# Designing a minibinder against a cytidylate kinase-like protein

The target was a cytidylate kinase-like family protein from Ligaoa zhengdingensis.

Target sequence: MKHPVIVTISRQYGSGGRTIGRLLAEKLGVPFYDKELIELAAKESGLDESVLASADEQVSSSLLYSLSLGMYAGVGRADSMNGLSINDRVYVHQAKVIRDIAQKGPCVIVGRCADSILAGRADVVSVYIHASREARLRRVVEQYGMDPHRAENELQKIDKRRTAYHDYYADTKWGRAENYQLSLDTSRLSDEGAAAAISTYLEFFDPAANK

Starting binder sequence: SSELDEAQEAYDEFEDVLRRLPYSYRFWLLGNAAKMLMKLAKKGKDIAEETIEFVRFMLVEAAENMEPEDFKELEKALDKFLDKVRKVMKERRQ

Computed backbone of the complex, before any changes:
Amino acid sequence: MKHPVIVTISRQYGSGGRTIGRLLAEKLGVPFYDKELIELAAKESGLDESVLASADEQVSSSLLYSLSLGMYAGVGRADSMNGLSINDRVYVHQAKVIRDIAQKGPCVIVGRCADSILAGRADVVSVYIHASREARLRRVVEQYGMDPHRAENELQKIDKRRTAYHDYYADTKWGRAENYQLSLDTSRLSDEGAAAAISTYLEFFDPAANK
Amino acid sequence: SSELDEAQEAYDEFEDVLRRLPYSYRFWLLGNAAKMLMKLAKKGKDIAEETIEFVRFMLVEAAENMEPEDFKELEKALDKFLDKVRKVMKERRQ
Repeated sequence: MKHPVIVTISRQYGSGGRTIGRLLAEKLGVPFYDKELIELAAKESGLDESVLASADEQVSSSLLYSLSLGMYAGVGRADSMNGLSINDRVYVHQAKVIRDIAQKGPCVIVGRCADSILAGRADVVSVYIHASREARLRRVVEQYGMDPHRAENELQKIDKRRTAYHDYYADTKWGRAENYQLSLDTSRLSDEGAAAAISTYLEFFDPAANK
Repeated sequence: SSELDEAQEAYDEFEDVLRRLPYSYRFWLLGNAAKMLMKLAKKGKDIAEETIEFVRFMLVEAAENMEPEDFKELEKALDKFLDKVRKVMKERRQ
């Protein structure tokens, strides 16, 4: 790869997108961000260990409920001294973390509207990982160990939550091919094969091309 | 009540399973969310189904980061606990 880039990965649940992102980061020798974003966002929004351990049960229930609403609908309502809901504050902090990470150098970032937050940068490659319903069901049952009679409903719920979160905070619609530099169907690819396909795209990607 | 006692037993089993896994921030959050559900149930507080579903979502989001055997054991224990919490809520609304 001759041009250092930031790769953002959006994905359907059970498509292998997180695993593919991790393998890609290993292949490129760059940092991989998923867990760190959650921890940093939690600390910035005041949802760290000490808050949950010492919080009154009504406050803790309200925080969990607000997070659930944000995850389902992408909209939160909360009384706030700054006029922002808890979910909006978490989003703002995640956006700051994502921008700070992008300033440090090339990396792979999974989810959290990273494609939208970094939109307009020439050095960002947005990737959407998707697969057939059958392939995704097989992965969650066989690889994740999910109960087979729950799998289809859980898959639909998570994808709906991801869509709602993205569509609330972003100007683009989740999963539409034109909103990504690369949209990849992984139904008939190994995770390693999918990572190699993305790596090949990056070999030819030129942020200055067709300016 | 006997439903509350069963929920506590299921919670204790879930915590034992979770404690055997390597520490992660996601598991710390999941454990504290489950602990809060049990505390609210003990105090006679209403727990919305959306909150119960969110606790399950925290586990499902972690599935791709887990060995499948660990996920199966934790899902079974968590679902048993959450089902008991639902029974406590149903009993109280009647």

All structures, and all verdicts on whether a substitution strengthened, weakened or maintained binding, were computed rather than measured.

## Helix 4 and the preceding loop

The first variant changed E to D at position 75, in binder helix 4, where the glutamate grazed target G145, M146, D147 and R150. Predicted binding improved, and this became the parent sequence. D75 formed a salt bridge with target R150, probably because the shorter side chain positioned the same charge better.

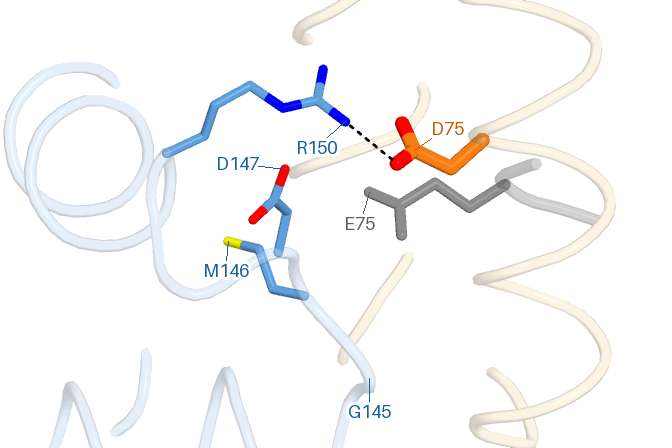
E to D at position 75, with the old side chain gray, the new one orange, and target G145, M146, D147 and R150 blue. Only one of the repeated predictions is pictured each time, with dashes for its possible hydrogen bonds; the text goes by what most predictions agree on, which may be fewer bonds.

Next, E to Y at position 64 was paired with D to W at position 75. Binder loop residue E64 had lain against target R18 and Y144 and formed salt bridges with R11 and R162, while binder D75 held target R150. Predicted binding was greatly reduced, and both substitutions were dropped. The binder could not be placed reliably; removing acids from an arginine-rich surface was a plausible cause, though neither substitution was tested alone.

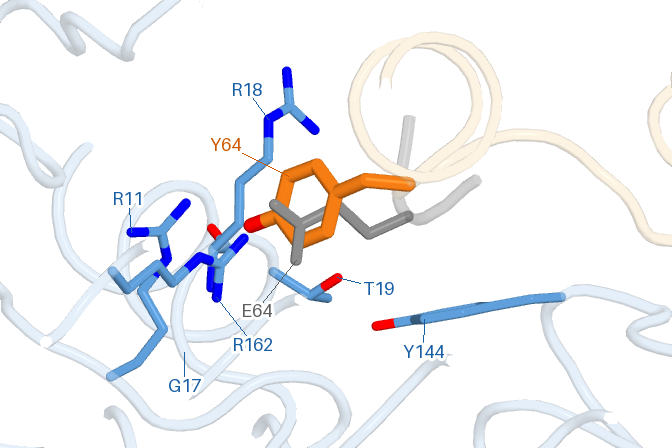
E to Y at position 64, overlaid on the parent's pose beside target R11, R18, Y144 and R162.

## The faces of helices 2 and 3

In helix 3, F to M at position 54 replaced a ring that rested on target S68, Y72 and A73. The variant was a better predicted binder and was carried forward. The binder shifted, bringing its M54 against target M71, its R26 against target E36 and its M36 against target L63. A flexible hydrophobic chain may have allowed a fit that the ring prevented.

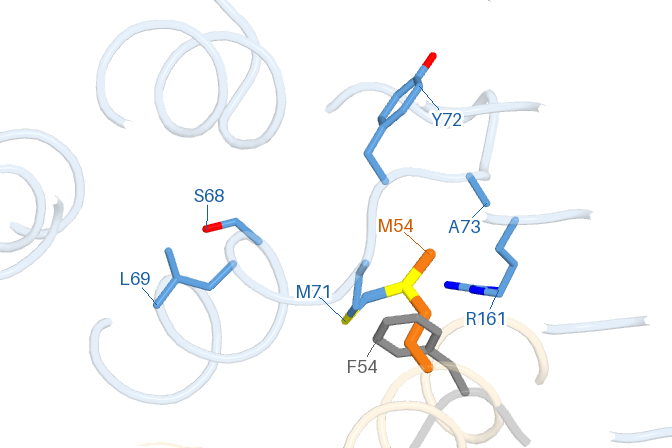
F to M at position 54, near target S68, M71, Y72 and A73.

K to W at position 39, in helix 2, came with K to L at position 72, in helix 4. The former lysine skimmed target V59, and the latter lay on target G145. The pair was predicted to be harmful and was discarded. W39 found no lasting partner and L72 hardly reached target G145, so the added hydrophobic surface apparently bought no packing.

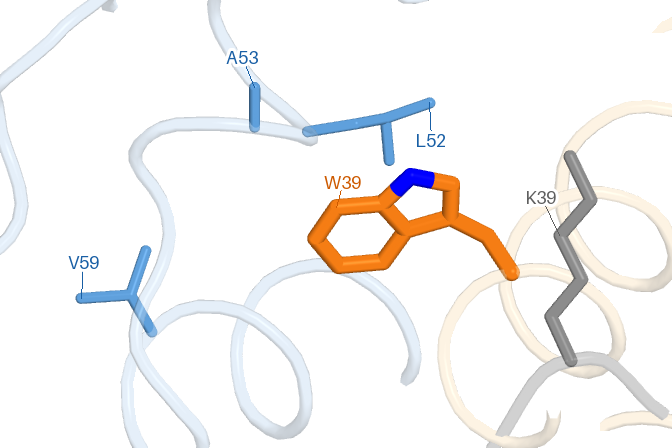
K to W at position 39, with target L52, A53 and V59.

Binder E61, in helix 3, touched target I158 and formed a salt bridge with R162. Changing E to T at position 61 gave a far poorer predicted binder, which was not kept. No dependable bound arrangement emerged, but a short, neutral threonine presumably could not replace the charge pairing.

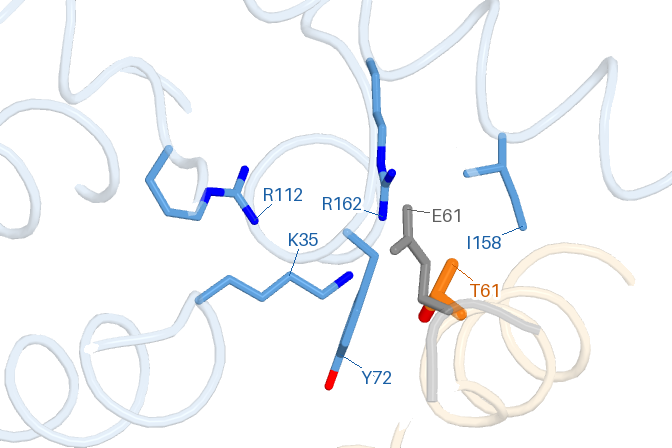
E to T at position 61, among target K35, I158 and R162.

Another variant combined E to V at position 61 with K to V at position 72, altering the contacts with target I158 and R162 and with target G145, respectively. Predicted binding was sharply reduced, and the parent sequence stood. Placement was again uncertain, consistent with a need for the glutamate, although V72 may have contributed.

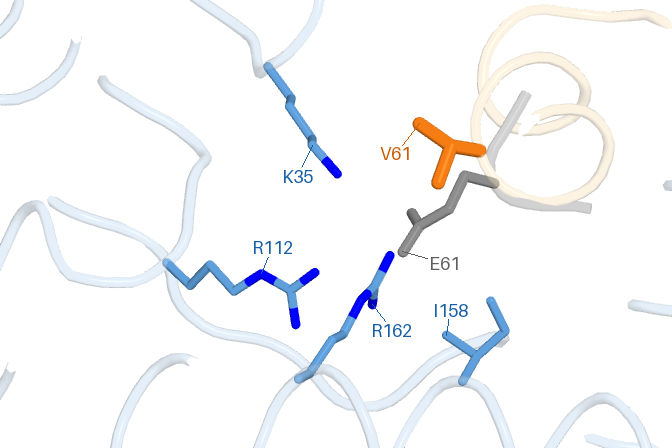
E to V at position 61, superimposed on the parent's pose near target K35, I158 and R162.

## Helix 2 and its approach loop

S to E at position 24 changed a loop residue that brushed target E36. Predicted binding was essentially unchanged, and serine stayed. E24 made no persistent contact. The binder moved, its E64 gaining a salt bridge with target R162 while its Y25, M36 and F71 lost some packing, changes that may have cancelled out.

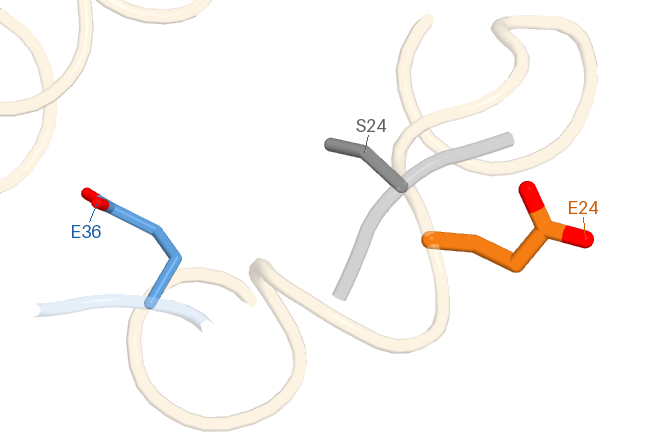
S to E at position 24, beside target E36.

Within helix 2, R to Q at position 26 accompanied M to N at position 36. The arginine had leaned on target E36, the methionine on target V59 and L63. Together the substitutions were predicted to be helpful, and both entered the parent sequence. The packing survived, while Q26 added a backbone hydrogen bond with target E36 and N36 a hydrogen bond to target S62. In the shifted pose, binder L40, M54 and F57 also reached target V59, L67 and M71, respectively. Either the polar contacts or the new seating could explain the gain.

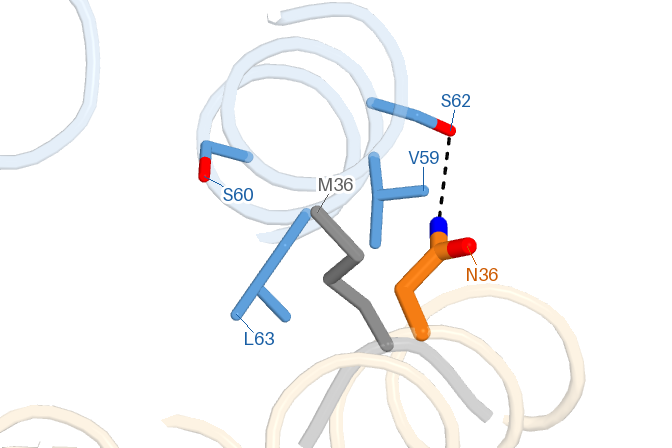
M to N at position 36, with target V59, S60, S62 and L63.

Q to S at position 26 was then combined with L to A at position 29, replacing the partner of target E36 and a helix 2 leucine lying on target S66 and L69. The pair was predicted to be harmless but was not adopted. Both smaller residues made only glancing contacts, and binder F57 and M58 lost some packing. Gains elsewhere, including a salt bridge from binder E64 to target R11, perhaps compensated.

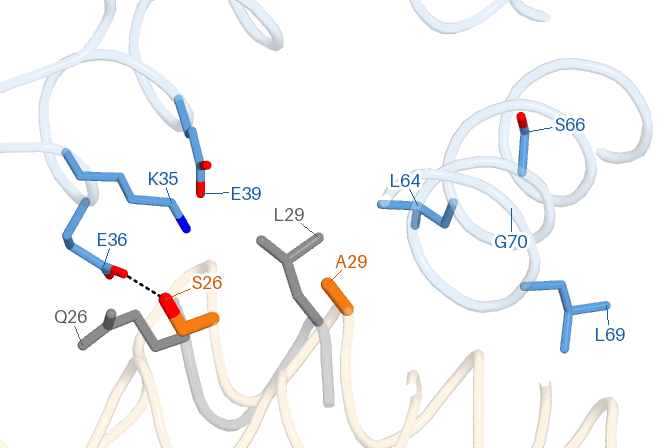
L to A at position 29 and Q to S at position 26, near target E36, S66 and L69.

## Around the target's L67 and M71

Q to K at position 26 was tried with M to Y at position 54. The glutamine had bonded to target E36, and the methionine sat against target L67, M71 and A73. This poorer predicted binder was set aside. Both new residues touched the target only lightly, and the pose moved, separating binder N36 from target V59 and S62. The tyrosine ring may have fitted badly, echoing the earlier phenylalanine, but its effect was not isolated.

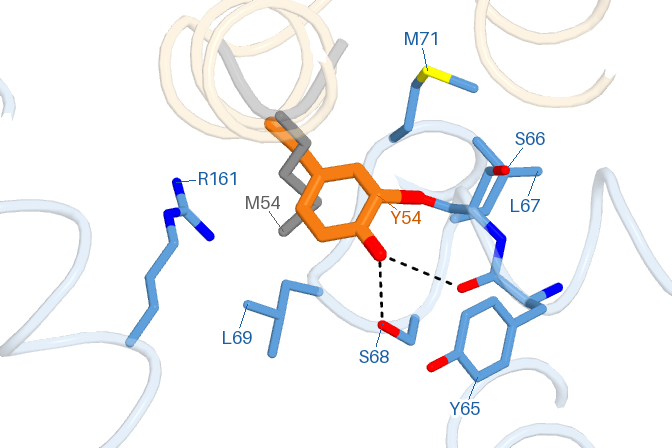
M to Y at position 54, among target Y65, L67, S68, M71 and R161.

M to L at position 54 altered that same site, alongside F to D at position 57, where the helix 3 ring contacted target M71, E154, K157 and I158. Predicted binding stayed about level, so the parent sequence was retained. L54 still met target L67 and M71. D57 formed salt bridges with target K157 and R161, a benefit possibly offset by losing the ring and approaching the negative charge of target E154.

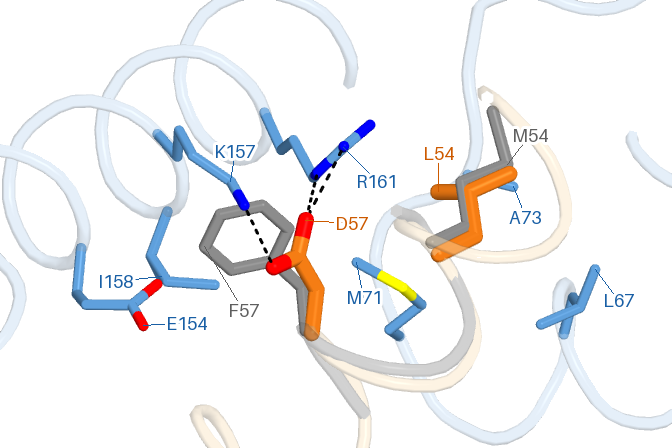
F to D at position 57 and M to L at position 54, with target L67, M71, E154, K157 and R161.

The next variant carried L to N at position 29 and, in helix 3, A to H at position 63. The leucine had touched target S66 and L69, the alanine target Y144. Predicted binding was reduced, and neither was kept. N29 hydrogen-bonded to target S66 and H63 to target Y13, but binder N36 lost its bond to target S62 and binder M54 left target M71. The new bonds seemingly did not repay those losses.

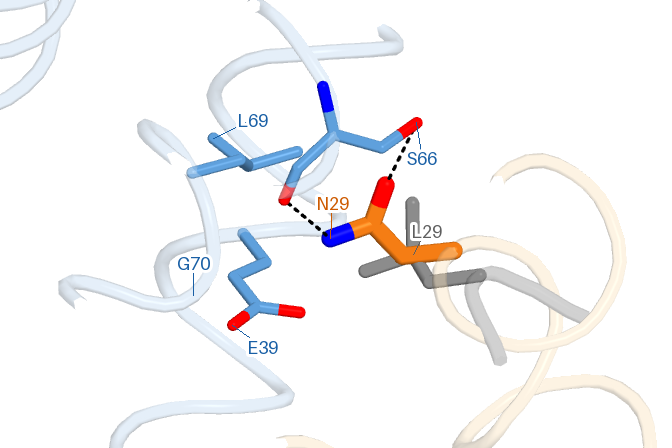
L to N at position 29, beside target S66, L69 and G70.

## Along helices 3 and 4

E to Q at position 61 neutralized a residue that now formed salt bridges with target K35 and R162 and touched M71, Y72 and I158. The substitution was predicted to be harmful and was rejected. Q61 stayed against target I158 and hydrogen-bonded to the backbone of target G70, but the salt bridges vanished. Since glutamine is nearly the same shape, charge was probably what mattered.

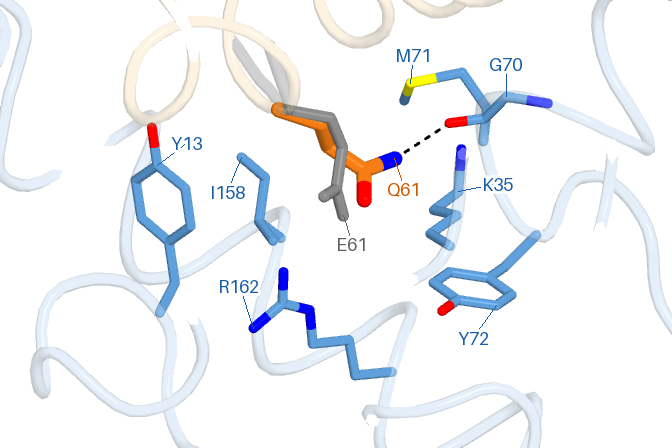
E to Q at position 61, with target K35, G70, I158 and R162.

In helix 3, E to P at position 50 was joined by M to K at position 54. The glutamate had just reached target R77, while the methionine lay on target L67, M71 and A73. The result was a much poorer predicted binder, and it went no further. P50 had no stable contact, K54 met target L69 instead, and the displaced binder lost packing at its L29 and N36. Proline may have distorted the helix, and lysine probably suited the hydrophobic patch poorly.

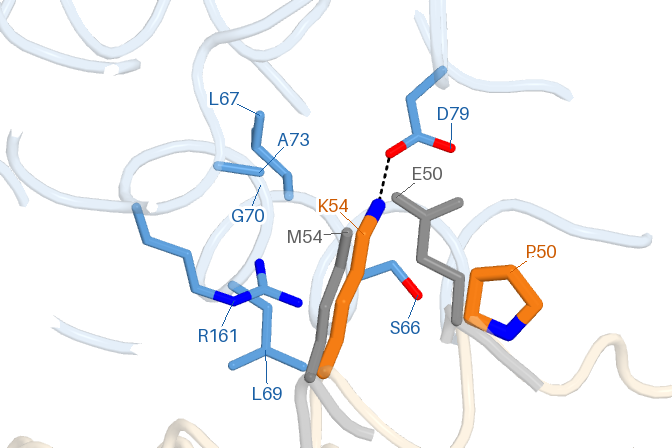
M to K at position 54 and E to P at position 50, near target L67, L69, A73 and R161.

F to L at position 57 was paired with F to Y at position 71. The first ring contacted target M71, E154, K157 and I158; the second, in helix 4, covered target G145 and M146. Predicted binding improved, making this the parent sequence. L57 exchanged target E154 for R161 and kept the other contacts, while Y71 retained its predecessor's partners. Leucine may have fitted more comfortably, but the contacts did not clearly explain the gain or single out either substitution.

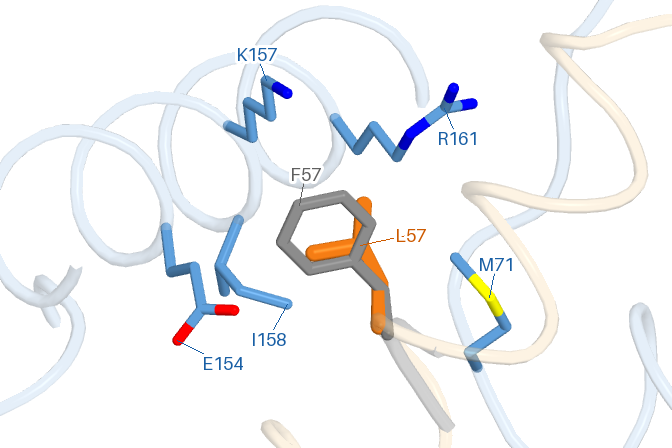
F to L at position 57, among target M71, E154, K157, I158 and R161.

Q to S at position 26 was also tested with K to R at position 72. By then the glutamine had no consistent partner, and the lysine still lay on target G145. Predicted binding was effectively unchanged, and the parent sequence remained. S26 hydrogen-bonded to target E36 and R72 preserved the contact with target G145, suggesting some tolerance at both sites.

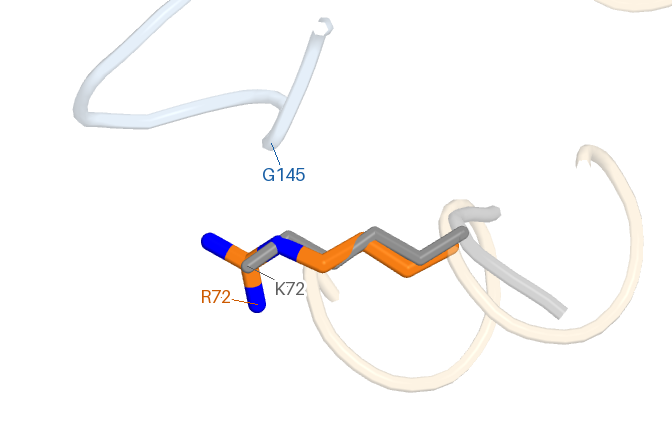
K to R at position 72, beside target G145.

## The whole interface

The best design combined R to Q at position 26, M to N at 36, F to M at 54, F to L at 57, F to Y at 71 and E to D at 75. It was a far better predicted binder than the start, with a confidently modelled interface.

Final binder sequence: SSELDEAQEAYDEFEDVLRRLPYSYQFWLLGNAAKNLMKLAKKGKDIAEETIEMVRLMLVEAAENMEPEDYKELDKALDKFLDKVRKVMKERRQ

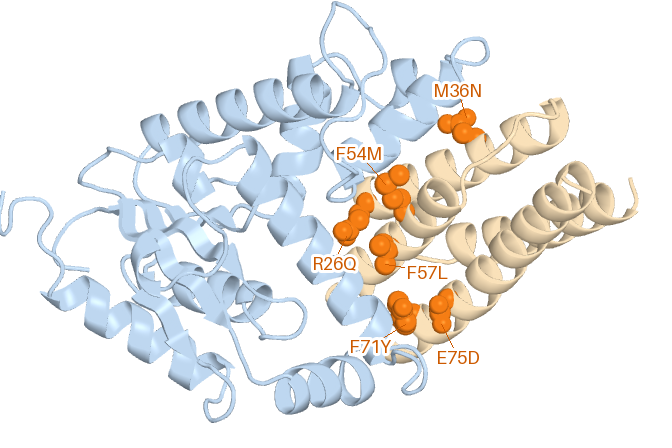
The final complex, with the target pale blue, the binder pale orange and side chains that differ from the start as orange spheres.

The predictions favored acids facing the target's basic residues, most clearly binder E61 against target R162 and binder D75 against target R150. They also favored nonaromatic hydrophobic packing near target L67, M71 and I158, from methionine at binder position 54 and, less certainly, leucine at 57. On helix 2, the preferred design had leucine at 29 against target S66 and L69, and asparagine at 36 bonded to target S62. Binder E64 lay on target R18 and Y144, while an aromatic residue at 71 and a long basic one at 72 covered target G145.

The predictions argued against neutralizing position 61 or placing a ring at 54. Judging only from paired substitutions, they also disfavored bulky aromatics at 64 and 75, lysine at 54, proline within helix 3, and hydrogen bonds gained at the expense of existing packing.